A binder for this site on the DUF4142 domain-containing protein from an unclassified Dyadobacter has to deal with a largely helical surface on which nonpolar side chains lie among acidic and other polar ones. Covering the nonpolar parts can displace water from their neighbours, which then need new partners. The binder here was a nanobody, varied one step at a time, with each variant compared against the incumbent, the best design up to that point. All structures were computer models, and all effects on binding were predicted from them, not measured.

Target sequence: MKIATYTLITIICLSSLSCTLNEPPVPPEIDKQFVRSASDLNLLCMRAGETALNRSTAPDLRRYAGESVAFANAMNRELIALGWQKRIPVKELSDAGTGKIDSLRAEPGESFDAAFMEMVVTAHYDLVAVYEMEVASGQDMSIRAWARTKLPIIRENLEKAILVKDSI

Starting nanobody: EVQLVESGGGLVQPGGSLRLSCTTSTSLSDLYIVGWYRQAPGKQRELVASIIRTGGTGYADSMKGRFTISRDNARNTVFLEMNNLTTEDTAVYYCNAKKFLRRGGSAEYWGQGTQVTVSS

Computed backbone of the complex, before any changes:
Amino acid sequence: MKIATYTLITIICLSSLSCTLNEPPVPPEIDKQFVRSASDLNLLCMRAGETALNRSTAPDLRRYAGESVAFANAMNRELIALGWQKRIPVKELSDAGTGKIDSLRAEPGESFDAAFMEMVVTAHYDLVAVYEMEVASGQDMSIRAWARTKLPIIRENLEKAILVKDSI
Amino acid sequence: EVQLVESGGGLVQPGGSLRLSCTTSTSLSDLYIVGWYRQAPGKQRELVASIIRTGGTGYADSMKGRFTISRDNARNTVFLEMNNLTTEDTAVYYCNAKKFLRRGGSAEYWGQGTQVTVSS
Repeated sequence: MKIATYTLITIICLSSLSCTLNEPPVPPEIDKQFVRSASDLNLLCMRAGETALNRSTAPDLRRYAGESVAFANAMNRELIALGWQKRIPVKELSDAGTGKIDSLRAEPGESFDAAFMEMVVTAHYDLVAVYEMEVASGQDMSIRAWARTKLPIIRENLEKAILVKDSI
Repeated sequence: EVQLVESGGGLVQPGGSLRLSCTTSTSLSDLYIVGWYRQAPGKQRELVASIIRTGGTGYADSMKGRFTISRDNARNTVFLEMNNLTTEDTAVYYCNAKKFLRRGGSAEYWGQGTQVTVSS
């Protein structure tokens, strides 16, 4: 079937349908870096928020931490699905991220909330940069469009994180 | 106020190489993205390469494989290695950086530029 080919297209020589027999296109390095970096930062925020739910007793911080975990998890599910479609494996939290979580867990009780919020704000600065780079320089059009769609939400979350940090 | 100072431009023959430097007046950890732009005579300013605080890099398609951006945090310097230059690379090269503002949004800073001329 021709469809197989160009899938189809090469169709010219083939039997049919979206051709899983062809070697899949290799995604550009910048798009791979985006998916992996955005996922690593989401995982960092998830683990940091989970840590805050175990350590902080401040009700507003705990509410924020819960919301942050839920948002990062939802975003990471979308990145995993996108990565699956584009042959970009999403990885576990990086060694650097794990080290940051270990440092957070070691914070004394009186400085924990400030350290948590500093980590989350910094992670959101990095998320904005990662998304802005994909929007500006990405080469896979669907990944780039997805990043463009999400960037305003990431910026809103940065602003929220800054406000919460300033309130403590 | 962040100041950006470019250096390393000059005259080079086709096929040659140059290394541009952008030294920042603040820690690179305060700048979430640093980039190189260029403007050839009569053309609009265009992105060449960028590097984010965590080390990820991006390049315009036309620069693929010929240019490399990197950073040295200890020197507060971002580099652009340019190889296999052609006359089409002749332009003023500008460093650009963005810093997040406390209330949201970002501030953008530009250097004064360094001339790169590729000519026989």

Residues are numbered sequentially along each chain, not by an antibody scheme. In the starting model, Tyr32 of the nanobody's CDR1 rested on target Ala129. In CDR2, Ile52 covered target Ala129, Val130 and Met133, while Arg53 formed a salt bridge with target Asp126 and Thr54 lay against the same residue. In CDR3, Phe100 lay on target Tyr125, Val128 and Leu158, and Arg102 paired with target Asp166.

The first step put arginine in place of Gly104 and serine in place of Gly105, both in CDR3, and predicted affinity was essentially unchanged. Gly104 had only grazed target Glu159 and Ile162, whereas the arginine lay against Glu159 and hydrogen-bonded to it through the backbone. Position 105 had no stable contact in either form. The added contacts brought no evident benefit, and the starting design remained the incumbent.

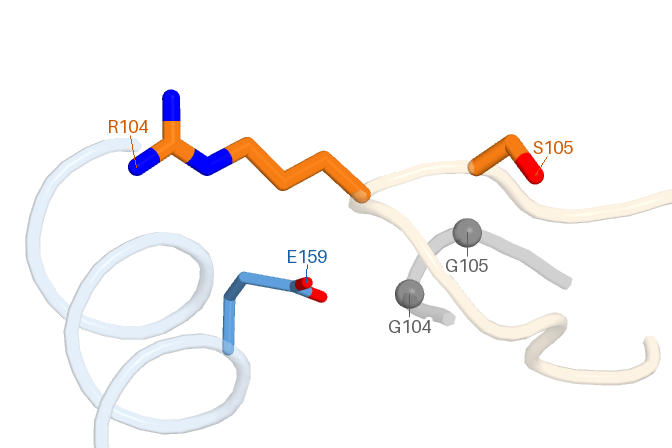
Arginine in place of Gly104 and serine in place of Gly105 near target Glu159, with old side chains gray, new ones orange and target residues blue, as in all close-ups. Dashes in these pictures mark polar contacts in a single prediction; a bond that most other predictions lack is treated as absent in the text.

The second step combined glutamine in place of Arg53 and aspartate in place of Tyr59, in CDR2, with tyrosine in place of Arg102. This variant scored far below the incumbent and could not be placed reliably on the target. The arginines had paired with target Asp126 and Asp166, while Tyr59 had only brushed target Ser137. Removing positive charge and adding negative charge plausibly suited this acidic surface poorly, although no mutation could be singled out.

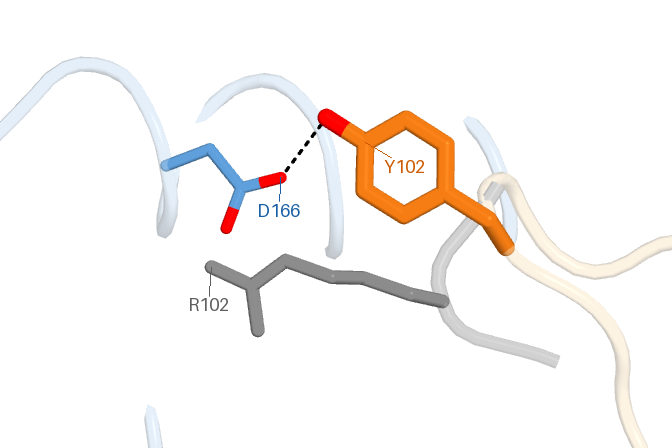
Tyrosine in place of Arg102, shown with target Asp166.

With glutamine in place of Gly58 in CDR2 and tyrosine in place of Phe100, the design ranked lower. Gln58 settled on target Met133, which the glycine had hardly reached. Tyr100 kept the phenylalanine's contacts with target Tyr125, Val128 and Leu158 and added a hydrogen bond to Glu132. These apparent gains did not explain the decline, and the pair was discarded.

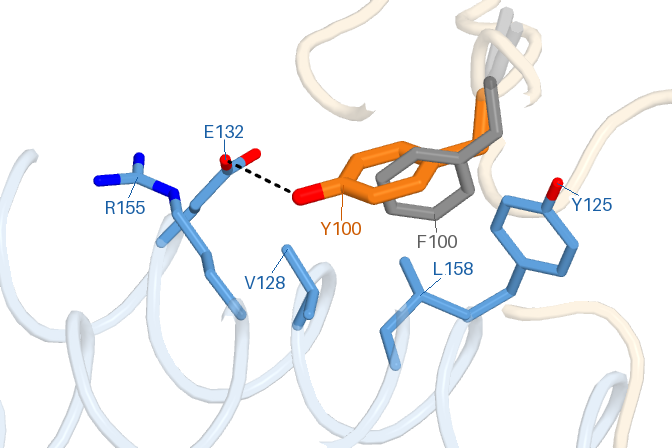
Tyrosine in place of Phe100, with target Tyr125, Val128, Glu132, Arg155 and Leu158.

Next came aspartate in place of Ser50 and glutamine in place of Ile51, in CDR2. Predicted affinity fell sharply, and no dependable binding pose emerged. Both original residues had made only marginal contact with target Met133, so little direct contact was at stake. The polar replacements may instead have disturbed the strand that supports the loop.

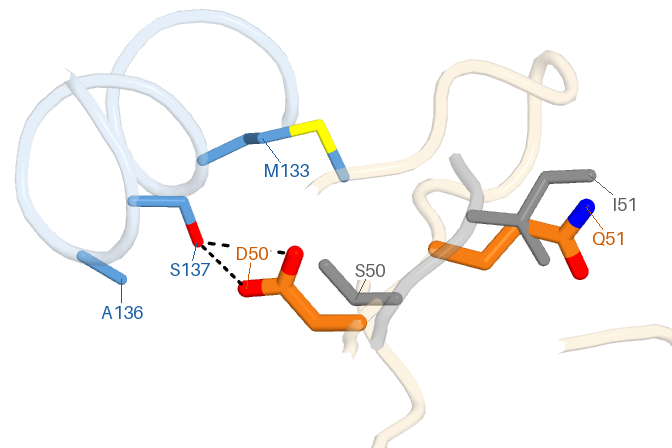
Aspartate in place of Ser50 and glutamine in place of Ile51, near target Met133, Ala136 and Ser137.

The fifth step introduced arginine in place of Phe100, and the predicted effect was positive. The arginine gave up the ring's contacts with target Val128 and Leu158 but stayed against Tyr125, forming a salt bridge with Glu118 and a hydrogen bond to Thr122. The nanobody's Tyr32 also came to rest on target Tyr125. Arginine probably suited this position because its long chain could lie along an aromatic ring while its charged tip reached polar partners. This variant became the incumbent.

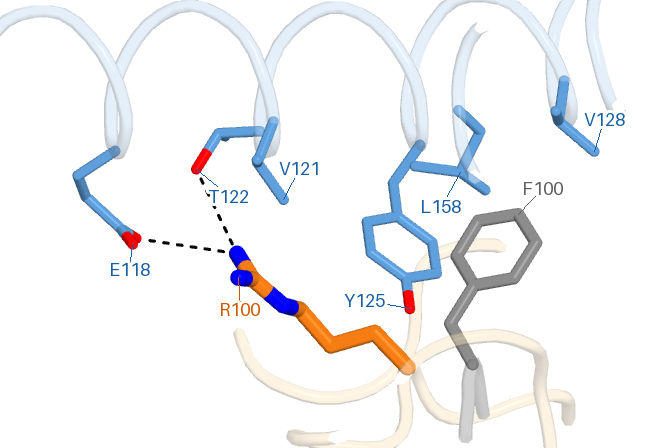
Arginine in place of Phe100, with target Glu118, Val121, Thr122, Tyr125, Val128 and Leu158.

Phenylalanine in place of Tyr32, together with phenylalanine in place of Arg100, produced a large decrease in predicted affinity. Phe100 lay on target Tyr125 and Val128 and made a backbone hydrogen bond to Tyr125, but the links to Glu118 and Thr122 were gone. Phe32 scarcely reached target Tyr125, and the nanobody's Gly105 lost a backbone hydrogen bond to that residue. The result agreed with the preference for arginine at position 100, though it did not isolate it.

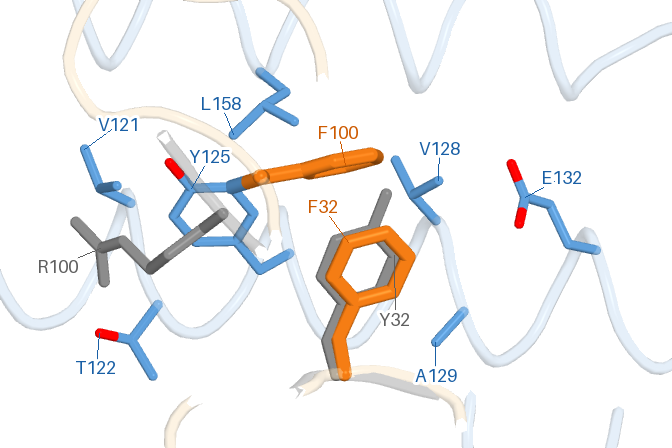
Phenylalanine in place of both Arg100 and Tyr32, with target residues including Thr122, Tyr125, Val128 and Ala129.

The seventh step paired phenylalanine in place of Tyr32 with histidine in place of Gly58. It ranked far lower than the incumbent, and its position on the target was uncertain. Tyr32 had rested on target Tyr125, and Gly58 had sat at the edge of contact with target Ile30, Met133 and Ser137. A bulky ring may have been hard to fit there, but the two mutations were not separated.

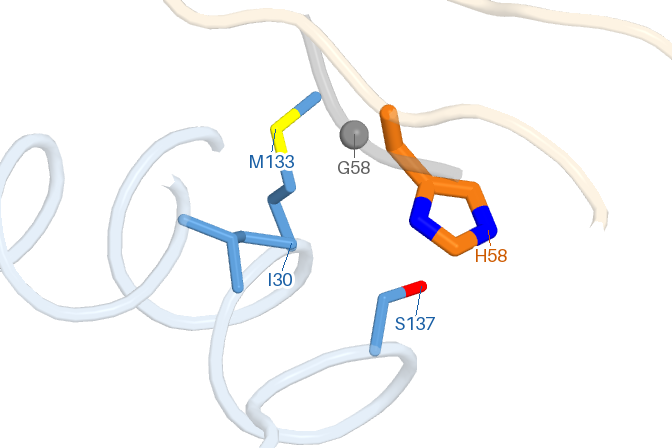
Histidine in place of Gly58, with target Ile30, Met133 and Ser137.

Glutamine in place of Arg102 left the design scoring about level with the incumbent. In the incumbent's model, Arg102 no longer held its original salt bridge to target Asp166, and the glutamine found no lasting partner either. There was apparently little to lose in this arrangement of CDR3, and the arginine was retained.

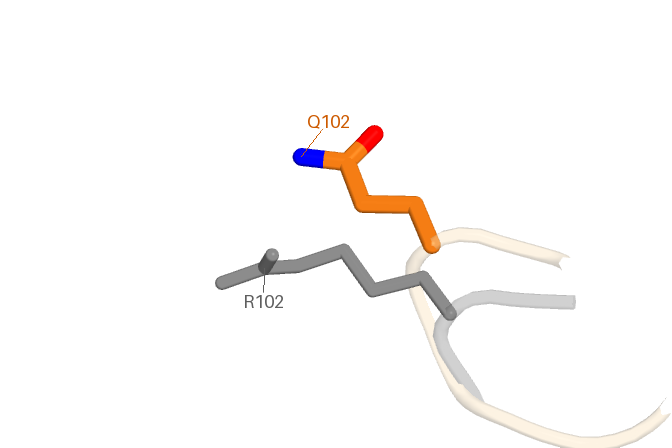
Glutamine in place of Arg102, with no target residue near enough to be drawn.

For tyrosine in place of Lys98, in CDR3, the predicted effect was strongly negative, and the modelled pose became unreliable. Lys98 had formed a salt bridge with target Glu132. Because this mutation was made alone, it showed that the position mattered, most likely because a bulky neutral ring could not replace a flexible cation beside the carboxylate.

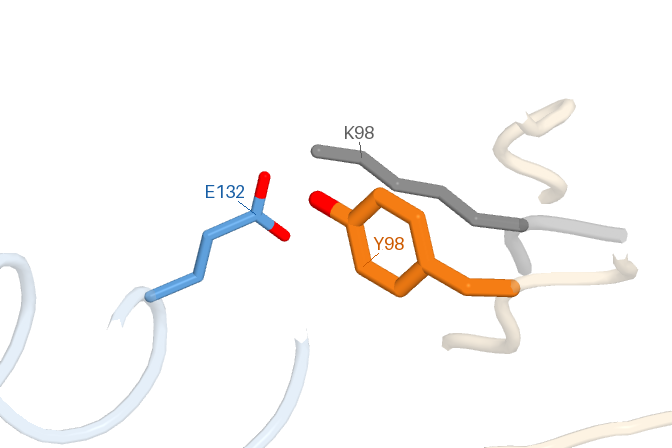
Tyrosine in place of Lys98, shown with target Glu132.

The tenth step placed proline in place of Gly56, in CDR2, and tyrosine in place of Arg100. Predicted affinity decreased. Pro56 rested on target Gln33, which the glycine had only skimmed. Tyr100 stayed against target Tyr125 and hydrogen-bonded to Glu118 and Thr122, keeping the arginine's partners without its charge. Loss of the salt bridge was a reasonable explanation, although the proline might also have strained its loop.

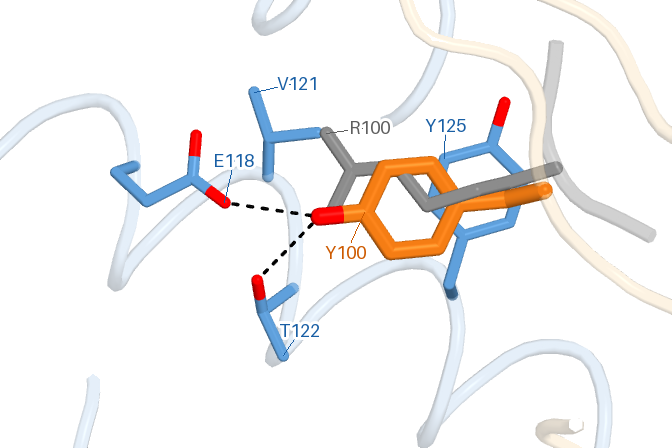
Tyrosine in place of Arg100, with target Glu118, Val121, Thr122 and Tyr125.

A variant carrying asparagine in place of Gly56 and serine in place of Leu101, in CDR3, scored above the incumbent. Asn56 lay against target Gln33 and hydrogen-bonded to Ser37, a good match between a small amide and a polar patch. Position 101 made only slight contact with target Tyr125 before and after. The contacts pointed toward the asparagine, but neither mutation was tested alone, and both were carried forward.

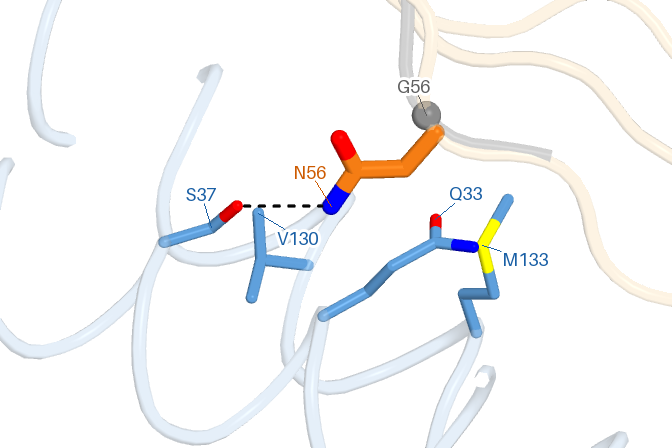
Asparagine in place of Gly56, with target Gln33, Ser37, Val130 and Met133.

With proline in place of Gly58 and serine in place of Arg100, predicted affinity fell steeply and no credible pose was obtained. Arg100 had sat near the like charge of target Lys165, but it had also engaged Glu118, Thr122 and Tyr125, a spread that serine was presumably too short to cover. Proline may separately have distorted the backbone near target Met133. The incumbent was kept.

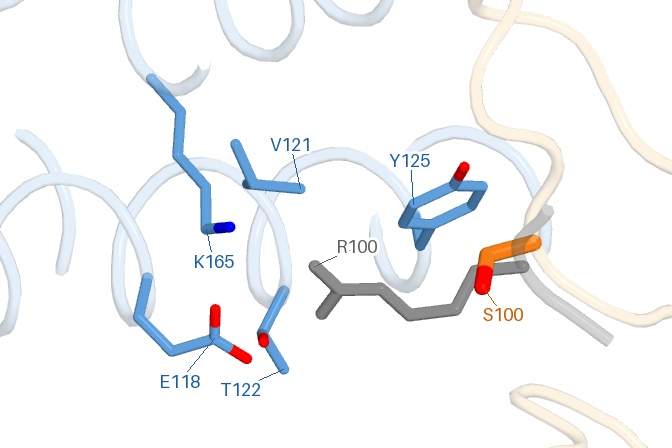
Serine in place of Arg100, with target Glu118, Val121, Thr122, Tyr125 and Lys165.

The thirteenth step combined phenylalanine in place of Tyr32 with threonine in place of Ile52, and the design ranked higher. Phe32 kept contact with target Tyr125 but not Ala129. Thr52, smaller yet still branched, covered target Ala129, Val130 and Met133 as the isoleucine had, and the nanobody's Asn56 gained a hydrogen bond to the backbone of target Gln33. CDR2 may therefore have seated more comfortably. Both mutations entered the incumbent, showing that Phe32, present in two earlier poor variants, could be tolerated.

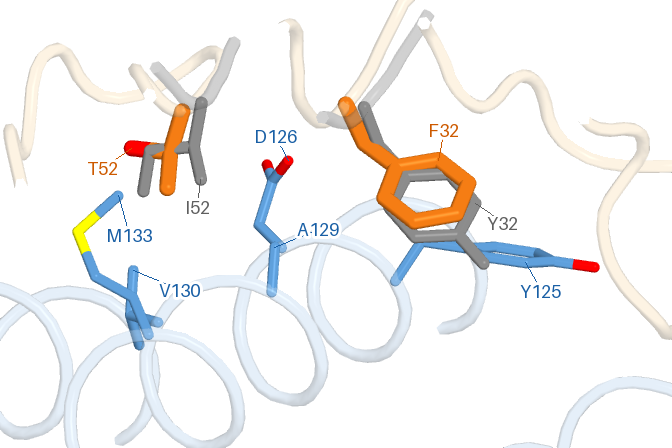
Threonine in place of Ile52 and phenylalanine in place of Tyr32, with target Tyr125, Asp126, Ala129, Val130 and Met133.

Tyrosine in place of Phe32 was then tried with aspartate in place of Gly104 and tyrosine in place of Gly105. Predicted affinity rose. The restored Tyr32 spread across target Tyr125, Val128 and Ala129. Tyr105 kept the glycine's backbone hydrogen bond to target Tyr125 and added contact with Glu159 and Ile162, whereas Asp104 had no persistent partner. Elsewhere in CDR3, Ser101 gained a backbone hydrogen bond to target Tyr125 and Arg102 regained its salt bridge with Asp166.

In CDR2, Thr52 lost contact with target Val130, Thr54 left target Asp126, and Asn56 lost its bond to the target Gln33 backbone. Broader coverage by the other loops seemed to outweigh these losses, and all three mutations were adopted without their contributions being resolved.

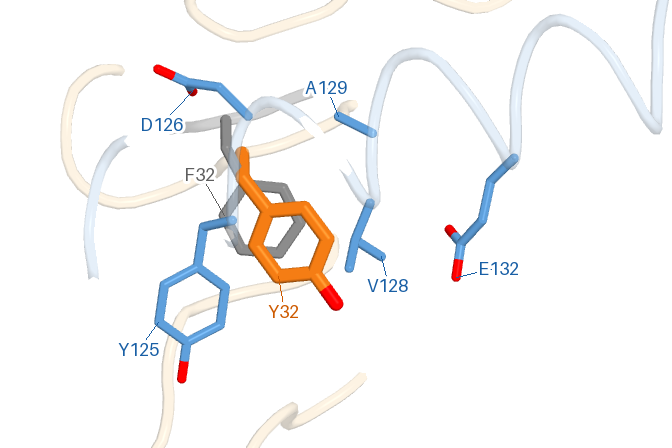
Tyrosine in place of Phe32, with target Tyr125, Asp126, Val128, Ala129 and Glu132.

Isoleucine in place of Thr57, in CDR2, and aspartate in place of Arg102 together had a negative predicted effect. Position 57 kept its backbone hydrogen bond to target Gln33. Asp102 lost the salt bridge to target Asp166, and Tyr105 came away from target Glu159 and Ile162, although Thr54 and Asn56 gained contacts with the target. Unlike the earlier glutamine, the aspartate replaced an engaged arginine and reversed its charge, which may have pushed CDR3 away from the acidic surface. The pair was not retained.

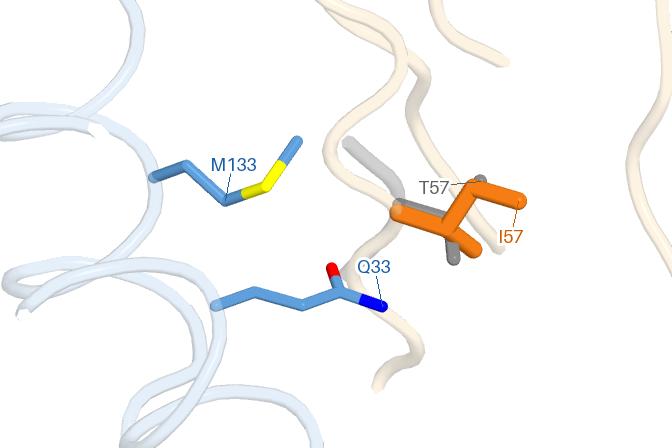
Isoleucine in place of Thr57, with target Gln33 and Met133.

With arginine in place of Tyr32, the design scored far below the incumbent. Arg32 stayed on target Ala129 and formed a salt bridge with Glu132, but it left Tyr125 and Val128. The nanobody also lost the salt bridges from Lys98 to target Glu132 and from Arg100 to target Glu118, along with the Ser101 backbone bond to target Tyr125. New contacts made by Thr54, Arg102 and Tyr105 did not compensate. The arginine appeared to compete for a carboxylate that already had a partner while removing a useful ring.

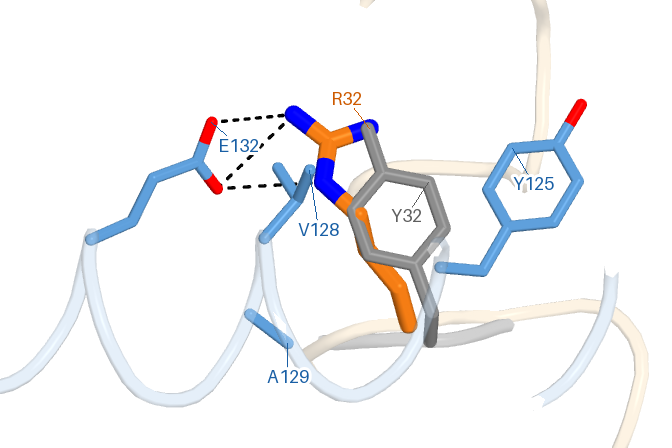
Arginine in place of Tyr32, with target Tyr125, Val128, Ala129 and Glu132.

The best design overall was the one from the fourteenth step. It ranked far higher than the starting nanobody, had a confidently modelled interface, and differed from the start by Thr52, Asn56, Arg100, Ser101, Asp104 and Tyr105.

Final nanobody: EVQLVESGGGLVQPGGSLRLSCTTSTSLSDLYIVGWYRQAPGKQRELVASITRTGNTGYADSMKGRFTISRDNARNTVFLEMNNLTTEDTAVYYCNAKKRSRRDYSAEYWGQGTQVTVSS

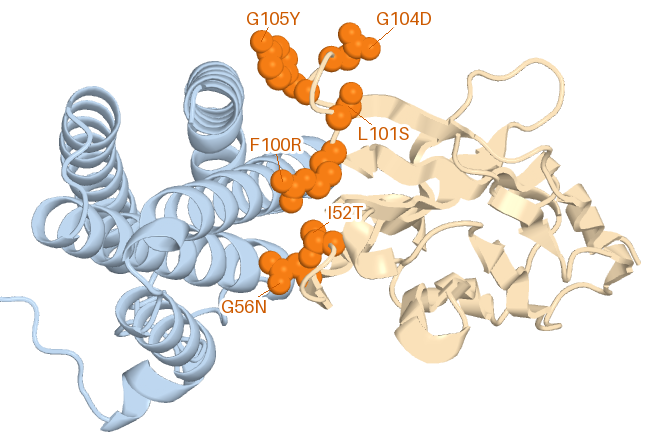
The whole final complex, with the target pale blue, the nanobody pale orange and side chains that differ from the start as orange spheres.

Taken together, the predictions favored a binder that covered the target's Tyr125, Val128, Ala129 and Met133 while offering cations to the surrounding acids. The clearest preferences, each supported by a single mutation, were for arginine at nanobody position 100, reaching target Glu118 and Thr122 across Tyr125; lysine at 98, paired with target Glu132; and an aromatic ring at 32, on target Tyr125. Arg53 and Arg102 supplied partners for target Asp126 and Asp166, although Arg102 mattered little when it was not engaged. With less certainty, since they arrived alongside other mutations, the models favored a small branched residue at 52 over target Ala129 and Met133, an amide at 56 beside target Gln33 and Ser37, and tyrosine at 105 against target Glu159 and Ile162.

The predictions disfavored removing the charge at 98 or 100 and adding a competing cation at 32. Variants that replaced Gly58, put polar replacements at 50 and 51, or placed an acid at 102 also ranked lower, though always with more than one mutation present. A new salt bridge or hydrogen bond did not by itself raise predicted affinity, particularly when it displaced an existing one.